The target was a small bacterial DUF465 domain-containing protein. The site lay mostly along two helical stretches, where a patch of hydrophobic side chains was bordered by charged ones, and the binder was a nanobody that reached it mainly through its CDR2 and CDR3 loops. All structures and binding changes described here were computed, and none was measured.

Target sequence: MSLSEEEIEQIKQKLAVLKIEHRDLDTAIGSLQQQAYVDQMQMRRMKKRKLFLKDMIHRLESMLIPDMPA

Starting nanobody: QVQLQESGGGLVQAGGSLRLSCAASGQIFSRGSMGWFRQAPGKEREFVALIYTGGGDTYYADSVQGRFTISRDNAETTVYLQMNSLKPEDTAVYYCAADKLGGSITPDQWDYWGQGTQVTVSS

This is the structural model for those sequences.
């Protein structure tokens, strides 16, 4: 499937936002893991949200890779 | 151009169930997604659930996981939100959303929105 130039730009804009959110969440998870006492339910929720963001990022990135005959 | 129309909202007692529907008309997306957001008074619009076109992968907010189910008819023109075990905190205006490239958990990532349908859960 081919993408228009407008669609490619929209995907790049979406990726920029999602990658910032993923990075911020990854940083927050790391900080919580360094604490002496960790709320395990909070940690689980944050890791699940991180996985959602990763999946959404991967879907958009795959759309930018040309679907070439190979 | 896509137009979205929600239906199925209403008043229900805690513990009850409702099924929301969202009919899409116009251009149908081959790689997109449809989803649901909600907005309670005084709060920002928050993600509830989404379903991708094609593979049918679904994602849910933690607050509704296990209680709500998003689904789609075979023609992929109508999306449903089955809401079970409703709680007063589920009270909100529920919005259907669609995006031709696939949405996210943030509202700003979605191009098309319905008008909203009110869900009120009494105690």
């Amino acid at each position: 499937m081919s993408l228009s130039e407008e669609e490619i730009e929209q995907i790049k804009q979406k990726l920029a936002v999602l990658k910032i959110e993923h990075r911020d969440l990854d940083t927050a998870i790391g900080s919580l893991q360094q604490q002496a006492y960790v709320d395990q339910m909070q940690m689980r929720r944050m890791k699940k949200r991180k996985l959602f963001l990763k999946d959404m990022i991967h879907r958009l990135e795959s759309m930018l890779i040309p679907d070439m005959p190979a | 151009q896509v137009q979205l129309q929600e239906s199925g909202g209403g008043l229900v007692q805690a513990g009850g169930s409702l099924r929301l529907s969202c009919a899409a008309s116009g251009q149908i997306f081959s790689r997109g997604s449809m989803g649901w957001f909600r907005q309670a008074p005084g709060k920002e619009r928050e993600f509830v659930a989404l379903i991708y076109t094609g593979g049918g992968d679904t994602y849910y907010a933690d607050s509704v996981q296990g209680r709500f189910t998003i689904s789609r008819d075979n023609a992929e023109t109508t999306v449903y939100l089955q809401m079970n075990s409703l709680k007063p905190e589920d009270t909100a205006v529920y919005y259907c959303a669609a995006d031709k490239l696939g949405g996210s958990i943030t509202p700003d990532q979605w191009d098309y929105w319905g008008q909203g349908t009110q869900v009120t859960v009494s105690s």

Residues are numbered sequentially along each chain, without an antibody numbering scheme. Each candidate added mutations to the working design, meaning the best nanobody so far, and was compared with it.

The first candidate was Y52I+D57A in CDR2. Both original residues rested against the target's R59, and D57 formed a salt bridge with it. Predicted binding was far weaker, and the model found no reliable placement for the nanobody. Losing the charge pair was a plausible cause, though its effect could not be separated from that of losing the tyrosine.

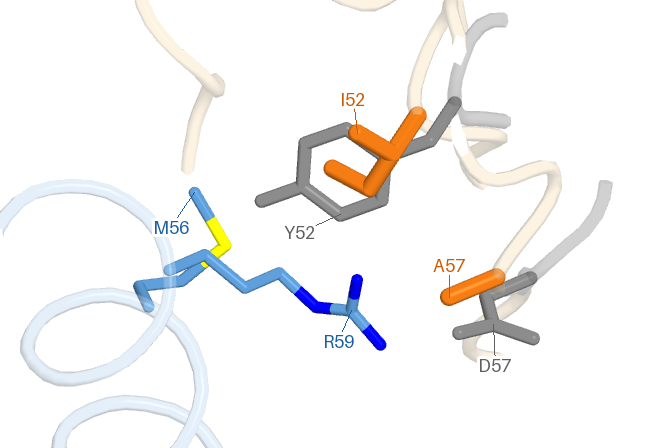
Y52I+D57A near the target's M56 and R59, with old side chains in gray, new ones in orange and target residues in blue. These views use one predicted model apiece and draw its polar contacts as dashes; a bond that most other predictions lack is treated as absent in the text.

G103R+I105L changed CDR3, where G103 grazed the target's M56 and I105 lay against R49, L53 and M56. This candidate was predicted to bind much worse, with no dependable pose. An arginine may have been unwelcome near the target's own positive charges, or leucine may have fitted poorly where the differently branched isoleucine had been.

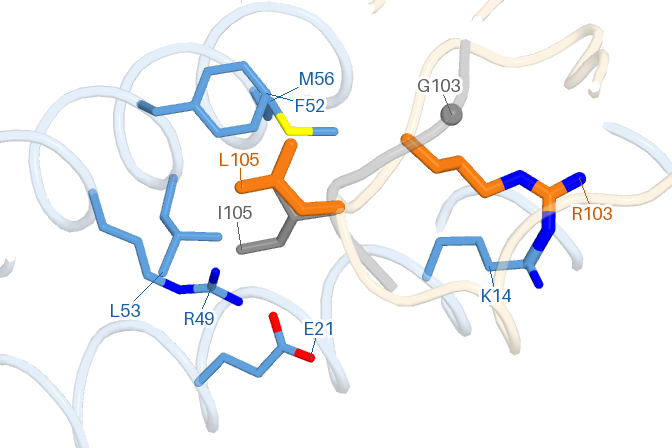
G103R+I105L, with target residues including R49, F52, L53 and M56.

In K100P+G103N, the lysine being replaced had only brushed the target's Q10, as the glycine had M56. By the model, the result was far less likely to bind, and its position was uncertain. Such faint contacts did not explain the loss, but adding a proline and removing a glycine both restrict a backbone and could have distorted the loop.

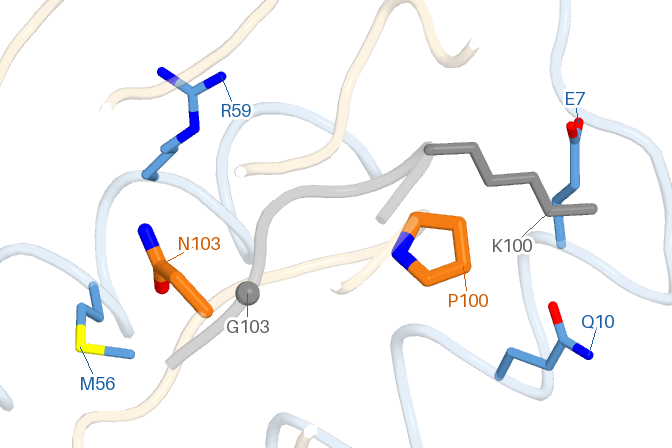
K100P+G103N beside the target's E7, Q10, M56 and R59.

T106F replaced a CDR3 threonine that scarcely reached the target's E21. Predicted affinity was higher, and this became the working design. The new ring packed against the target's L18, E21 and L53, probably covering hydrophobic surface that threonine was too small to reach. Elsewhere, the binder's Y59 picked up the target's M56, Q109 reached L18, and G102 gained a backbone hydrogen bond to K14, while D57 lost its packing on R59.

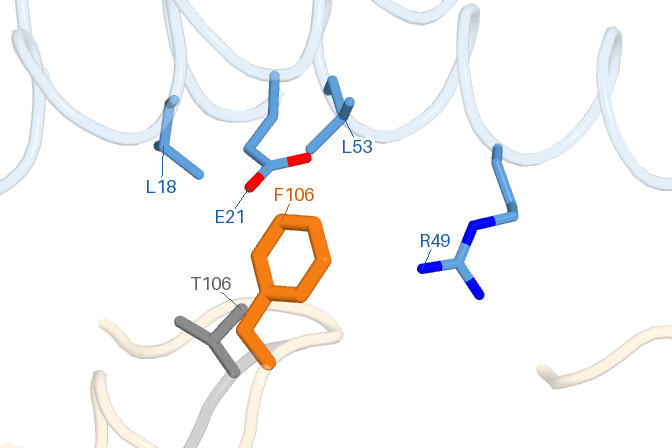
T106F among the target's L18, E21, R49 and L53.

Next came Y59G, at a CDR2 tyrosine that lay on the target's F52, D55 and M56 and hydrogen bonded to D55. The candidate was predicted to bind worse and was set aside. Glycine kept only a trace of contact with F52. The tyrosine seemed to suit this spot because its ring could cover nonpolar side chains while its hydroxyl met an acidic one.

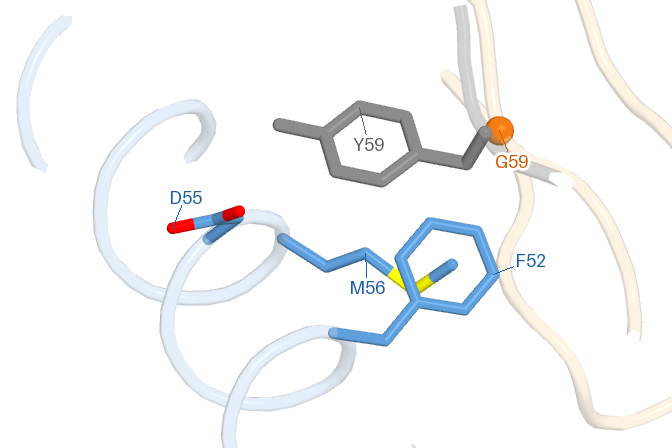
Y59G opposite the target's F52, D55 and M56.

K100R+G103F altered two CDR3 residues with little part in the interface: K100 had no lasting contact, and G103 just skimmed the target's M56. Predicted binding was stronger, so both mutations joined T106F in the working design. F103 settled against the target's M56, R59 and L60, while R100 had no steady partner. Nearby contacts shifted too, with the binder's Y52 taking over from R31 against the target's M63. The added hydrophobic packing made phenylalanine the likelier contributor, although neither mutation was tested alone.

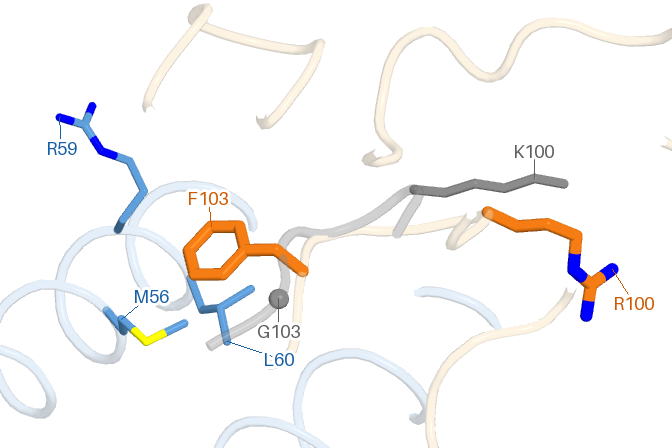
K100R+G103F, shown with the target's M56, R59 and L60.

D99G+F106Q replaced an aspartate that formed a salt bridge with the target's K14 and the ring that now covered V17, L18 and E21. Predicted affinity was far lower, and no trustworthy complex emerged. Polar glutamine was probably a poor match for the valine and leucine, and glycine may also have loosened the loop.

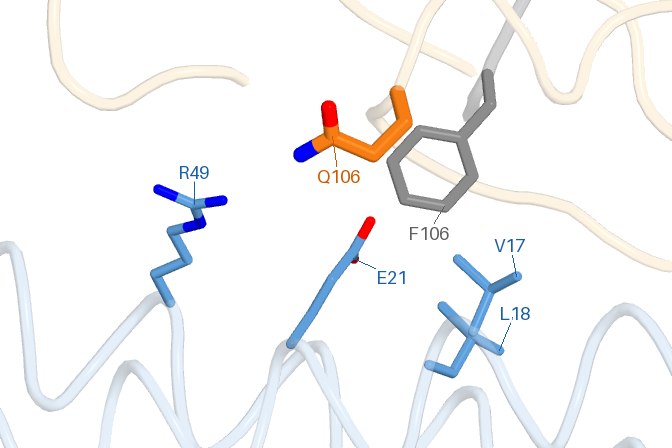
F106Q near the target's V17, L18, E21 and R49.

D99I changed that same partner of the target's K14 on its own. Predicted binding was about the same, and the working design kept its aspartate. Isoleucine packed against K14, presumably along the hydrocarbon part of the lysine. The salt bridge therefore looked replaceable, which suggested that its loss alone had not caused the previous result.

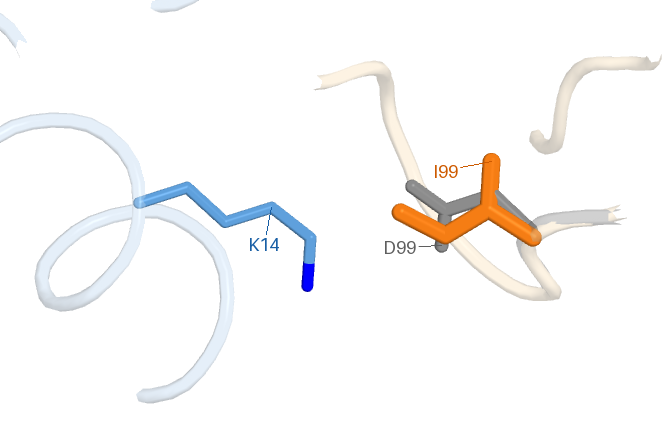
D99I next to the target's K14.

Y52Q+L101I involved two loops. Y52 touched the target's M63, while L101 lay against E7, Q10 and I11 and made a backbone hydrogen bond to K14. By the model, this candidate was about as likely to bind as the working design, and it was not adopted. I101 preserved the leucine's contacts, whereas Q52 only grazed R59 and M63. The binder's R100 gained a salt bridge to the target's E6, and R31 traded one with E7 for a hydrogen bond to the backbone of M1. Small gains and losses may have cancelled out.

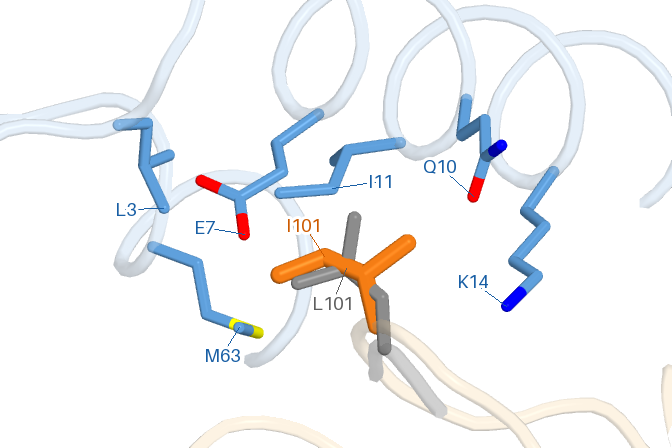
L101I with target residues including E7, Q10, I11 and K14.

G102Y put a tyrosine where glycine had lightly touched the target's I11, K14, L60 and M63. The nanobody was predicted to bind far worse and could not be placed with confidence. Because this glycine sat close to both helical stretches, there was probably no room for a large side chain.

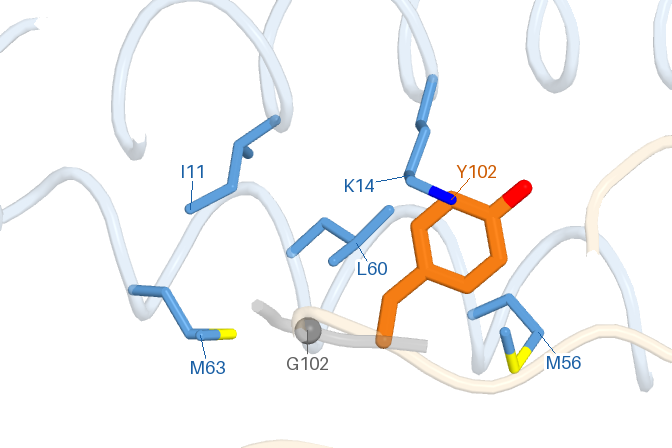
G102Y amid the target's I11, K14, M56, L60 and M63.

Back in CDR2, D57R+Y59Q replaced the salt bridge partner of the target's R59 and the tyrosine that covered F52 and M56 and hydrogen bonded to D55. Predicted binding was much weaker, with no convincing pose. The likely reasons were repulsion between the new arginine and R59 and the loss of the tyrosine's ring.

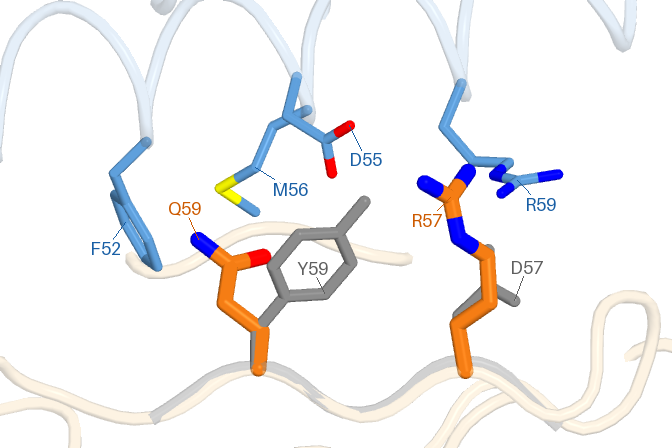
D57R+Y59Q laid onto the working design's pose, with the target's F52, D55, M56 and R59.

Q109E gave a negative charge to a CDR3 residue that leaned on the target's K14, while hardly changing its shape. The model made this candidate far less likely to bind and gave it no reliable position. The contacts did not explain this, since a glutamate beside a lysine would ordinarily look favorable.

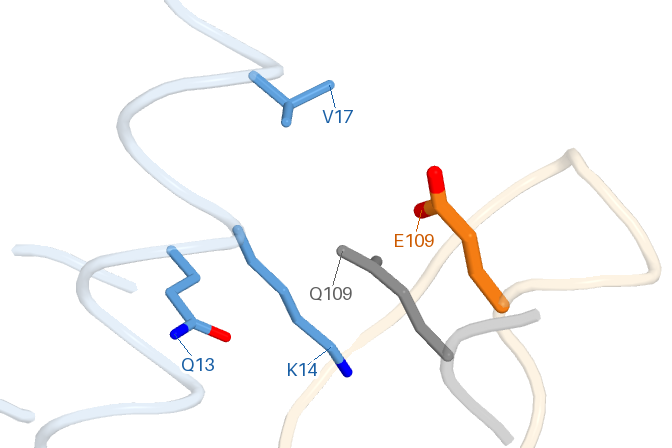
Q109E beside the target's Q13, K14 and V17.

D99E+L101A lengthened the acid paired with the target's K14 and shortened the leucine resting on E7, Q10 and I11. This candidate was predicted to bind better, and both mutations entered the working design. E99 kept the salt bridge, while A101 let go of I11 but retained E7, Q10 and the backbone hydrogen bond to K14. The binder's R31 gained packing on the target's E7, and its Y59 now packed on and hydrogen bonded to the target's R59. Together, the mutations may have let the nanobody seat itself more favorably.

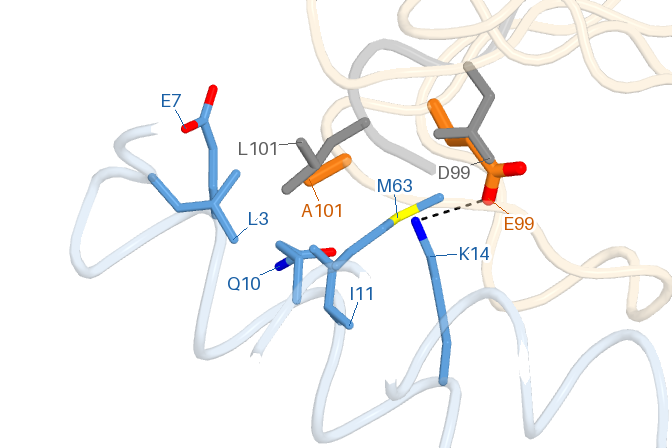
D99E+L101A with target residues including E7, Q10, I11 and K14.

E99W+F103L exchanged the glutamate bridging to the target's K14 and the ring lying across M56, R59, L60 and M63. Predicted affinity was much lower, and the complex was too uncertain to interpret. Since isoleucine had earlier been tolerated at position 99, tryptophan's bulk or leucine's smaller footprint seemed a better explanation than the lost charge.

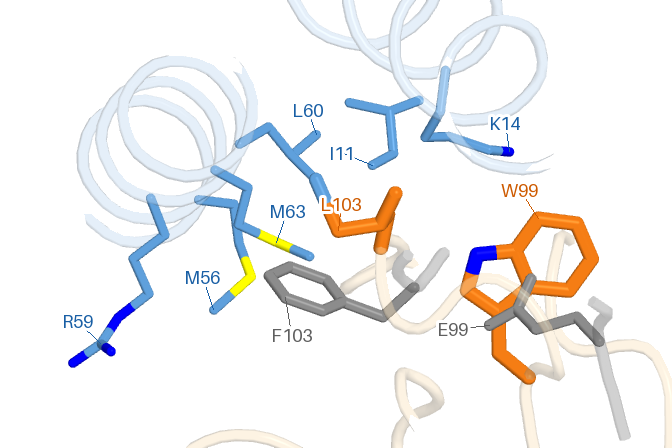
E99W+F103L near the target's I11, K14, M56, R59, L60 and M63.

A101F+F106R added a ring at one CDR3 position and removed one at another. A101 had contacted the target's E7, Q10 and K14, and F106 had covered V17, L18 and E21. Predicted binding was far weaker, with no credible placement. Arginine probably suited the hydrophobic patch poorly, and phenylalanine may have been too bulky for a spot that had accepted leucine, isoleucine and alanine.

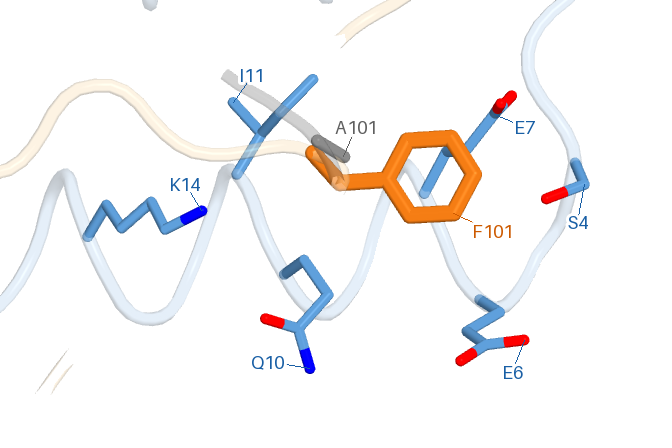
A101F laid onto the working design's pose, with target residues including E7, Q10, I11 and K14.

G102V+F106H changed the glycine that skimmed the target's I11, K14, L60 and M63, along with the phenylalanine over V17, L18 and E21. It was predicted to bind much worse, and the model settled on no clear pose. Valine may have crowded position 102, as tyrosine seemed to, while histidine offered a smaller, more polar ring at 106.

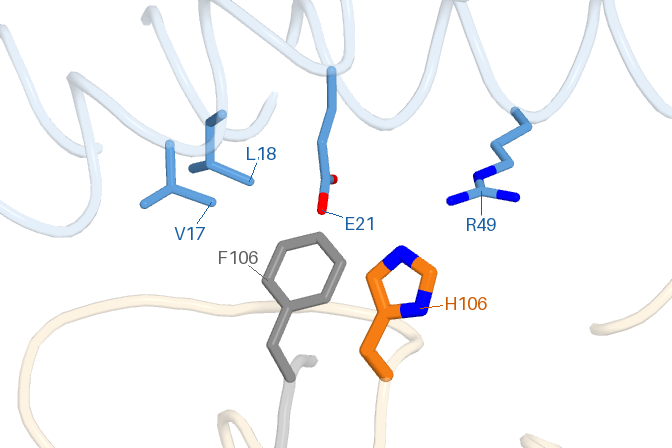
F106H facing the target's V17, L18, E21 and R49.

The best design overall carried D99E+K100R+L101A+G103F+T106F, all in CDR3. Its predicted binding was far stronger than that of the starting nanobody, although the model was only moderately confident in the interface.

Final nanobody: QVQLQESGGGLVQAGGSLRLSCAASGQIFSRGSMGWFRQAPGKEREFVALIYTGGGDTYYADSVQGRFTISRDNAETTVYLQMNSLKPEDTAVYYCAAERAGFSIFPDQWDYWGQGTQVTVSS

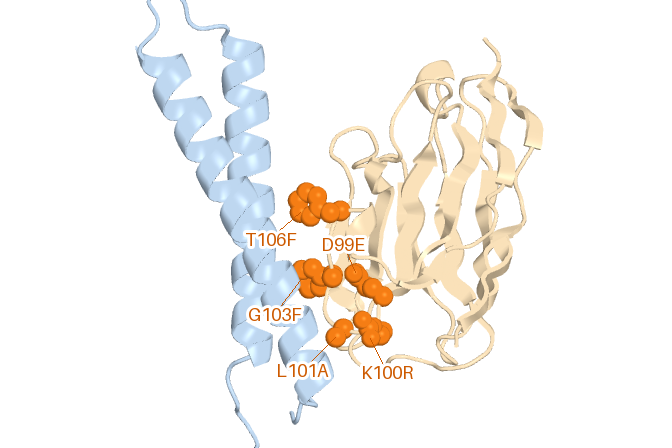
The whole final complex, with the target in pale blue, the binder in pale orange and the side chains that differ from the start as orange spheres.

For this target, the predictions favored aromatic rings on the hydrophobic surface of the helices: the binder's F106 on the target's V17, L18 and E21, F103 on M56, R59, L60 and M63, and Y59 on F52 and M56 with a hydrogen bond to D55. Single mutations supported F106 and Y59, while the evidence for F103 came from pairs. The binder's I105 added nonpolar packing on F52 and M56. Around this core, the binder's charges met opposite ones on the target, pairing D57 with R59, D62 with K48, E99 with K14 and R100 with E6, though position 99 also accepted isoleucine.

The predictions also favored glycine at binder position 102, a small or aliphatic residue at 101, and glutamine over glutamate at 109. The clearest things to avoid were bulk at 102, an acid at 109 and removing the ring at 59. Polar replacements for F106, losing the acid at 57, proline at 100 and large rings at 99 or 101 also looked risky, but each was seen only alongside another mutation.